User: The binder covers a surface of bacterial acylneuraminate cytidylyltransferase made of a strand, its neighbouring loops and nearby helices.

Target: MSRFNNDIKLIATDFDGVVTDGFVYYSNESLEEIKRVSFKDIMGMSLAVKNGYKVAIISGERNKIIDRVANKFNLEDVHQGIKDKLAILLSISEKYSLPLSNICYLGDDINDIPVLEKVGLAVTVPDANCKVKDLNNIYITTAQAGNGAFREVVDLLLDRK

Starting minibinder: MTLEEAVEEAKRTAREMAEEMGDFKAKAIAFNPNGELKSVVDEDLLLISEFDPEDGDWYVVLFDADGEVVDAYENVSFDELLELVR

Co-folded model of the target and the binder:
Amino acid sequence: MSRFNNDIKLIATDFDGVVTDGFVYYSNESLEEIKRVSFKDIMGMSLAVKNGYKVAIISGERNKIIDRVANKFNLEDVHQGIKDKLAILLSISEKYSLPLSNICYLGDDINDIPVLEKVGLAVTVPDANCKVKDLNNIYITTAQAGNGAFREVVDLLLDRK
Amino acid sequence: MTLEEAVEEAKRTAREMAEEMGDFKAKAIAFNPNGELKSVVDEDLLLISEFDPEDGDWYVVLFDADGEVVDAYENVSFDELLELVR
Repeated sequence: MSRFNNDIKLIATDFDGVVTDGFVYYSNESLEEIKRVSFKDIMGMSLAVKNGYKVAIISGERNKIIDRVANKFNLEDVHQGIKDKLAILLSISEKYSLPLSNICYLGDDINDIPVLEKVGLAVTVPDANCKVKDLNNIYITTAQAGNGAFREVVDLLLDRK
Repeated sequence: MTLEEAVEEAKRTAREMAEEMGDFKAKAIAFNPNGELKSVVDEDLLLISEFDPEDGDWYVVLFDADGEVVDAYENVSFDELLELVR
């Protein structure tokens, strides 16, 4: 894929609706929210870290599950409750001295658009907001959100190395 | 797969997940009758699961906070797993 020709060094992703399937699960006897991720995307994060990629999570929401995933892979860049995602991405770019052309971002909603318009590799999922899918030069995964979308990107990047 | 085999396989899977994911501590591990890993739930209710419309006959192995097996069940559905791990 020609759009995977960039020398990507960092993969930043929204969490809900990209890494998760966007659903919340409950038991009949508990009000605790359960969020589902797939083995594919968990292995995708592991594979990315093991192959030297920086991995960042940038979420507009706050959720302890994000912290759990981040801690399991020792991710240094976990940003929650973020209103201005581009400002955070620019701070990450400066932290690592990486131009945005070396950064991949996965997002699915309107608040991701400012980031998706600036990164070297912009990715969304099949069920994303229509305005996101209509962006120029955006890659839409074959895999659904929460069912391998993150892993797909990692696999494609590794096939290029 | 037998229930005894599922218990032993769950112990191995819990160790491998802990090695791969750092501080991972399994609360439940599920296999289909063929021995394929279908779901893992950690102690903070992160559900790592593949969804398969034919799921419904899982072996589910439950762990305590010390990582010891405390129960095992057969013929467990996805919805029943959610009730077991709450």

What does that surface offer?

Expert: The target's strand, Lys35 to Ser38, offers backbone hydrogen bonds. Around it lie hydrophobic Phe39, Ile42 and Ile65 and positively charged Lys40, Lys64, Arg68 and Lys72. Every structure and change in binding described here is predicted, not measured.

User: What does Phe24Tyr do in the binder?

Expert: Predicted affinity is essentially unchanged. This loop phenylalanine has no lasting contact with the target, and tyrosine only grazes the target's Arg68. The starting sequence remains the template, the best design so far, on which mutations are made.

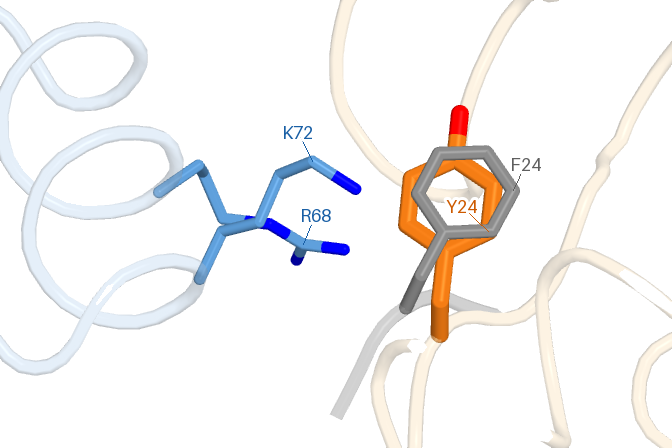
Phe24Tyr is shown near target Arg68 and Lys72, with the old side chain gray, the new one orange and target residues blue. Here and below, any dashes link polar atoms that lie close in one sampled model; some don't hold up in repeat predictions, and the text doesn't count them.

User: And Glu50Tyr?

Expert: It is a poorer predicted binder and is set aside. The binder's loop residue Glu50 rests against target Phe39 and hydrogen-bonds to its backbone. Tyrosine may not reproduce that fit, but this design has no reliable pose to confirm it.

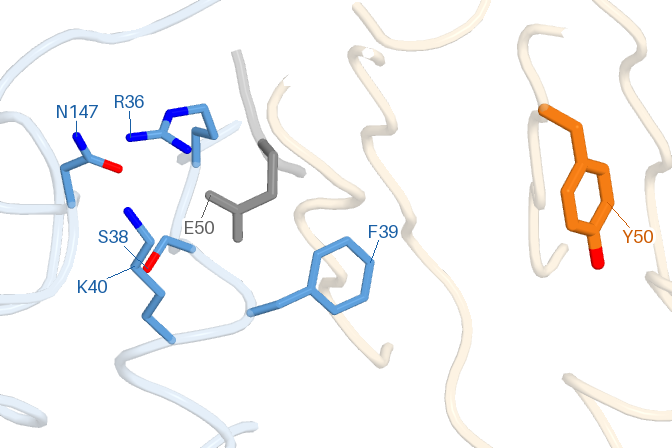
Glu50Tyr is laid onto the template's pose, near target Ser38, Phe39 and Lys40.

User: What about Val40Ala, in the second strand?

Expert: Predicted affinity increases, and this becomes the template. Valine presses against target Phe39, whereas alanine only brushes it. Meanwhile, binder Met17 reaches Phe39, and binder Leu45 meets target Ile65 and Arg68. The smaller side chain may let its neighbours settle closer.

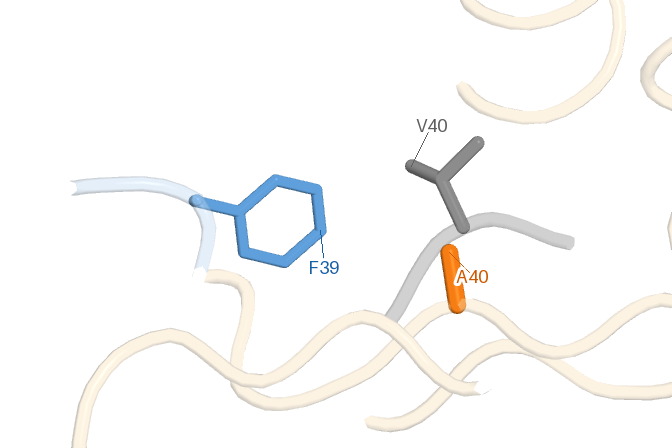
Val40Ala is shown beside target Phe39.

User: How do Glu20Trp, Ile48Val and Arg86Thr fare together?

Expert: The design is predicted to bind far more tightly, and all three enter the template. In the first helix, Trp20 keeps glutamate's backbone hydrogen bond to target Lys72 and adds packing against target Phe39, Ile42, Met43 and Lys72, a largely nonpolar patch suited to a broad ring. Val48, in the third strand, retains isoleucine's contacts along target Arg36 to Phe39. At the binder's end, Thr86 replaces arginine's contacts to target Asn28 with a hydrogen bond between backbones, and leans on target Tyr26. No mutation can be credited separately.

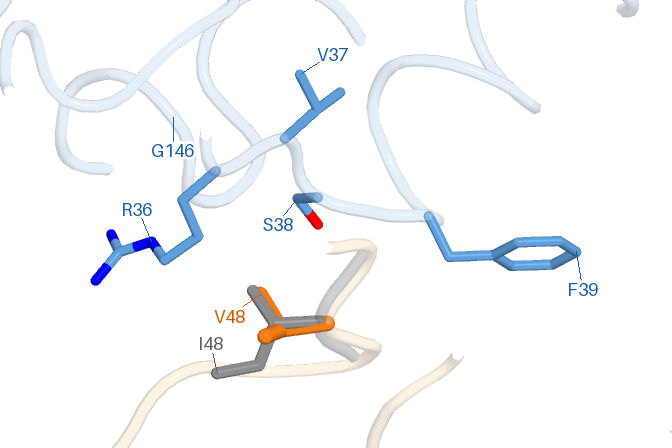
Ile48Val is shown with target Arg36, Val37, Ser38 and Phe39.

User: What happens with Met21Gly, in the first helix?

Expert: Predicted affinity decreases, so methionine stays. It lightly touches target Arg68 and Lys72, while glycine skims only Lys72. Binder Trp20 also loses its contact with target Met43 and its hydrogen bond to Lys72, perhaps because glycine loosens the helix.

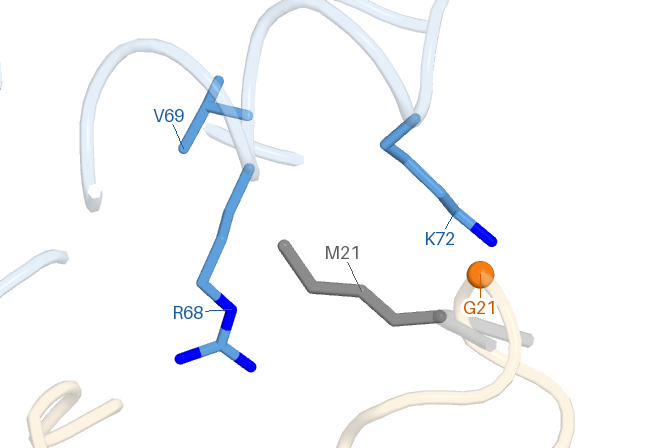
Met21Gly is shown with target Arg68, Val69 and Lys72.

User: And Leu45Asp, in the third strand?

Expert: This is a much poorer predicted binder, and the template stands. Leucine nestles against target Val37, Ile65 and Arg68. With aspartate the binder cannot be placed reliably, plausibly because burying a charge on that largely hydrophobic patch is costly.

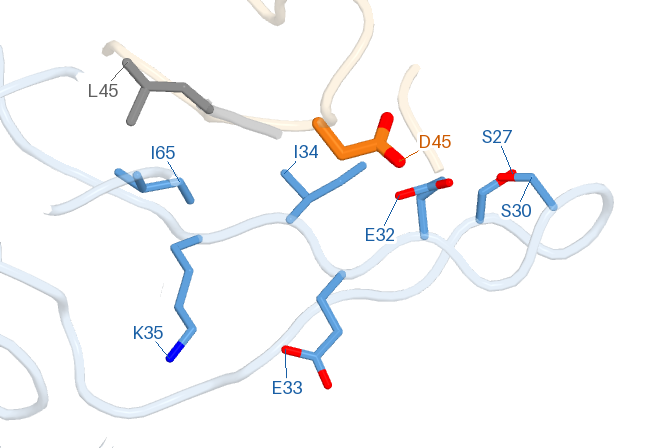
Leu45Asp is laid onto the template's pose, near target Glu32, Ile34, Lys35 and Ile65.

User: What about combining Met21Phe, Asn32Asp and Leu45Gly?

Expert: Predicted affinity decreases sharply, and none is kept. Phe21 lies against target Val69 and Lys72, while binder loop position 32 makes no steady contact either way. Gly45 gives up leucine's packing and pairs with the backbone of target Lys35, which also exchanges its bonds to binder Asp44 and Leu46 for one to Leu47. Losing Leu45 is a plausible cause, though this design does not isolate it.

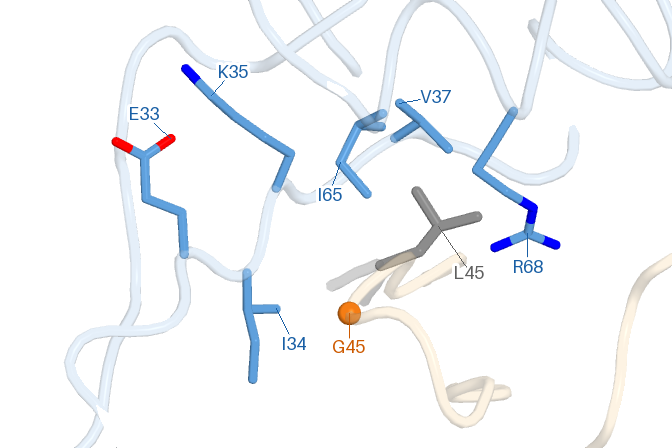
Leu45Gly is shown with target Lys35, Val37, Ile65 and Arg68.

User: How does the loop mutation Phe51Ser do?

Expert: It is predicted to bind more weakly and is dropped. Phenylalanine lies against target Arg36 and makes a backbone hydrogen bond to target Asn147, while serine merely grazes Asn147. Binder Trp20 also loses target Met43. A new hydrogen bond from binder Lys27 to target Ser27 apparently cannot repay the lost packing.

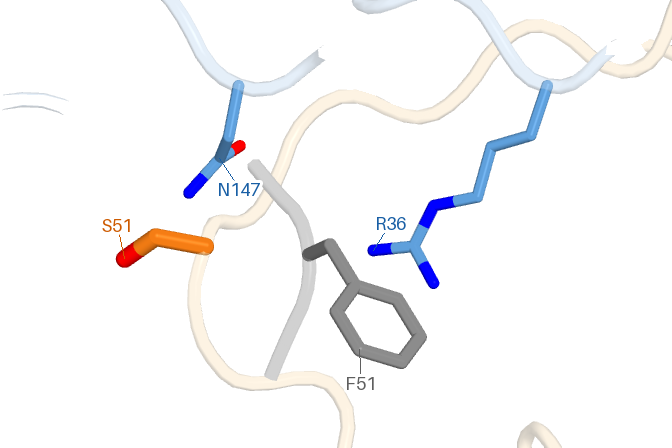
Phe51Ser is shown with target Arg36 and Asn147.

User: And Asp44Val, just before the third strand?

Expert: Predicted affinity decreases greatly, so aspartate stays. Asp44 forms salt bridges with target Lys64 and Arg68, contacts Ile65 and pairs with the backbone of Lys35. The valine design has no dependable pose, and the missing negative charge is a likely reason.

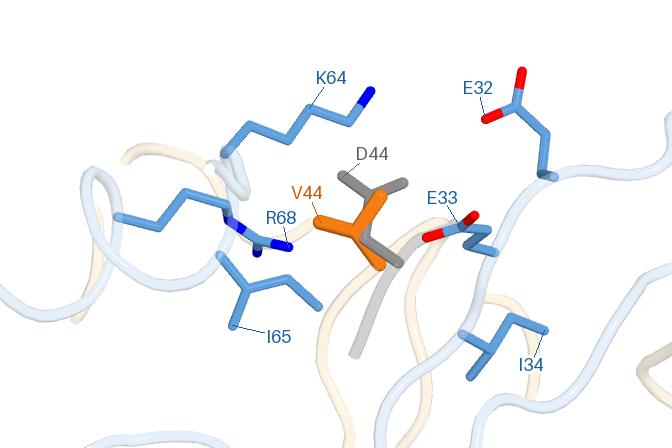
Asp44Val is laid onto the template's pose, near target Lys64, Ile65 and Arg68.

User: What does Leu45Arg do?

Expert: The design is predicted to bind far more weakly, leaving the template unchanged. Its pose is uncertain, but arginine would bring positive charge to where leucine meets target Val37, Ile65 and Arg68. Together with the aspartate and glycine designs, this suggests a need for hydrophobic bulk.

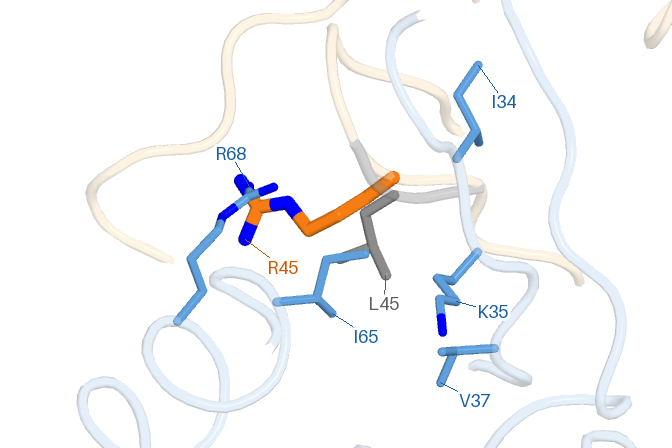
Leu45Arg is laid onto the template's pose, near target Val37, Ile65 and Arg68.

User: And Asp42Tyr?

Expert: It is a far poorer predicted binder and is not kept. This loop aspartate makes a salt bridge with target Arg68, which neutral tyrosine cannot form. No trustworthy pose emerges, so lost charge and added bulk both remain possible causes.

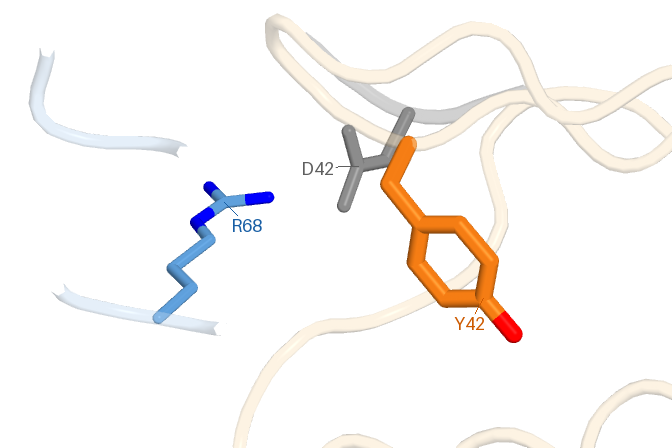
Asp42Tyr is shown beside target Arg68.

User: What about Met21Trp?

Expert: This is a better predicted binder and becomes the template. Where methionine only skims target Arg68 and Lys72, tryptophan settles against Ile42 and Lys72. Its ring probably covers more nonpolar surface, consistent with the loss on changing to glycine. Any benefit from phenylalanine here may be masked by its companion mutations.

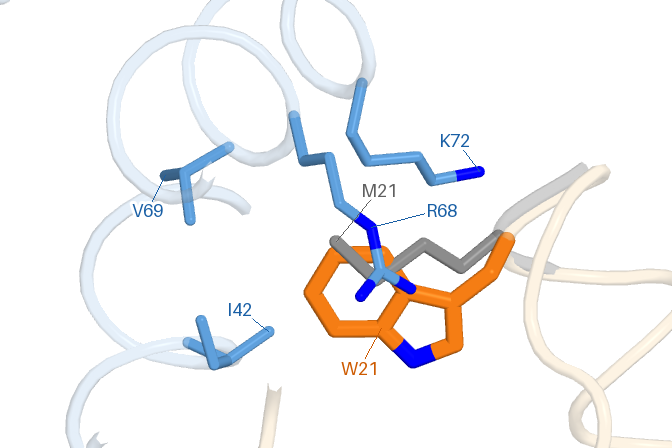
Met21Trp is shown with target Ile42, Arg68, Val69 and Lys72.

User: How about Asp44Val, Leu46Glu and Val48Asn together?

Expert: Predicted affinity decreases steeply, and the template holds. The original residues all make backbone hydrogen bonds along target Lys35 to Phe39, and binder Leu46 and Val48 also rest on target Arg36. The new design cannot be positioned with confidence. Asp44Val is very damaging alone, so the effect of the other two is unclear.

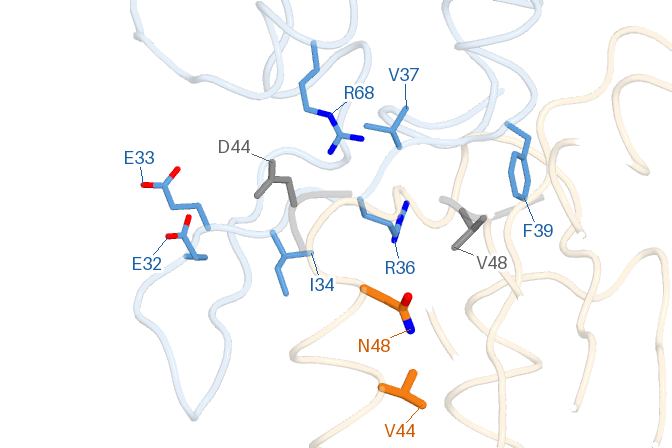
Asp44Val and Val48Asn are laid onto the template's pose, near target Arg36, Val37, Phe39 and Arg68.

User: And Leu46Asp by itself?

Expert: It is predicted to bind much more weakly, so leucine stays. Leu46 pairs with the backbone of target Lys35 and Val37 and lies against Arg36. In a shifted pose, aspartate instead meets target Ile65 and forms a salt bridge with Arg68. Binder Asp44 loses target Lys35 and Ile65, and binder Leu45 loses target Val37. The new salt bridge, and a backbone bond from binder Leu47 to Val37, seem not to offset the disturbed strand alignment.

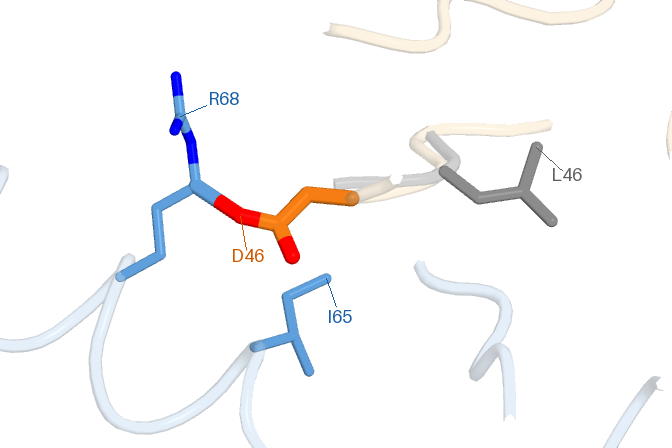
Leu46Asp is shown near target Ile65 and Arg68, with the template laid onto the new pose.

User: What do the loop mutations Asp23Pro, Ser49Glu and Glu50Leu give?

Expert: They give a much poorer predicted binder, and none is kept. Pro23 trades a salt bridge with target Arg68 for a backbone hydrogen bond, and Leu50 trades one with target Lys40 for a glancing contact. Glu49, like serine, only brushes target Ser38 to Lys40. The pose shifts, and binder Val48 loses its hydrogen bond to Ser38. The lost salt bridges may matter, but the effects cannot be separated.

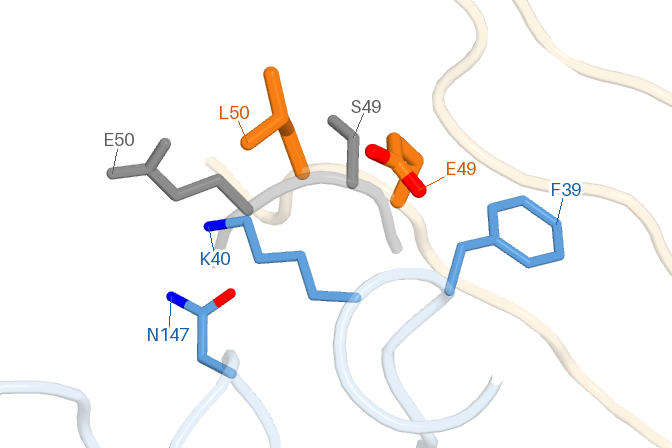
Ser49Glu and Glu50Leu are shown with target Phe39, Lys40 and Asn147.

User: Which design is best overall?

Expert: The one carrying Glu20Trp, Met21Trp, Val40Ala, Ile48Val and Arg86Thr. It has a confidently modelled interface and is predicted to bind far more tightly than the start.

Its sequence: MTLEEAVEEAKRTAREMAEWWGDFKAKAIAFNPNGELKSAVDEDLLLVSEFDPEDGDWYVVLFDADGEVVDAYENVSFDELLELVT

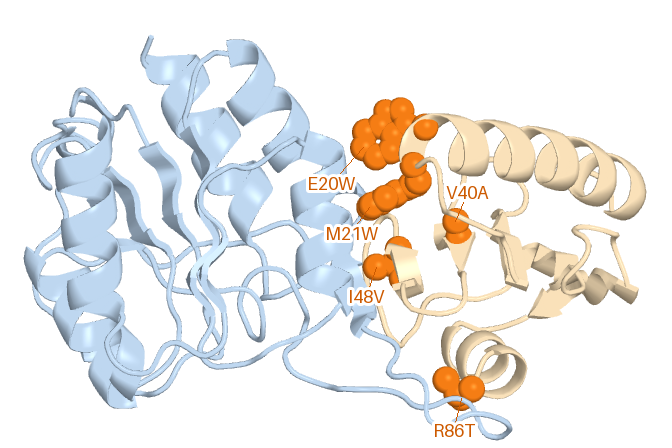
The final complex has the target in pale blue, the binder in pale orange and side chains that differ from the start as orange spheres.

User: So what does this target want from a binder?

Expert: The predictions favor a strand that pairs with target Lys35 to Phe39 through the backbones of binder positions 44, 46 and 48. Its side chains should be hydrophobic, especially Leu45 against target Val37 and Ile65, and Leu46 against target Arg36.

They favor acidic loop residues facing the target's positive charges: binder Asp42 and Asp44 at target Arg68, with Asp44 also reaching Lys64. Binder Glu50 at target Lys40 and binder Asp23 at Arg68 fit the pattern on less direct evidence.

Aromatic rings are favored at binder position 21, over target Ile42 and Lys72, and at 51, against target Arg36. Binder Trp20 shares the first patch, though its contribution is not isolated. At binder position 40, small alanine suits target Phe39 better than valine.

In the binder, the predictions argue against charge at 45 or 46, glycine at 21, serine at 51, and replacing the loop acids with hydrophobic or aromatic residues.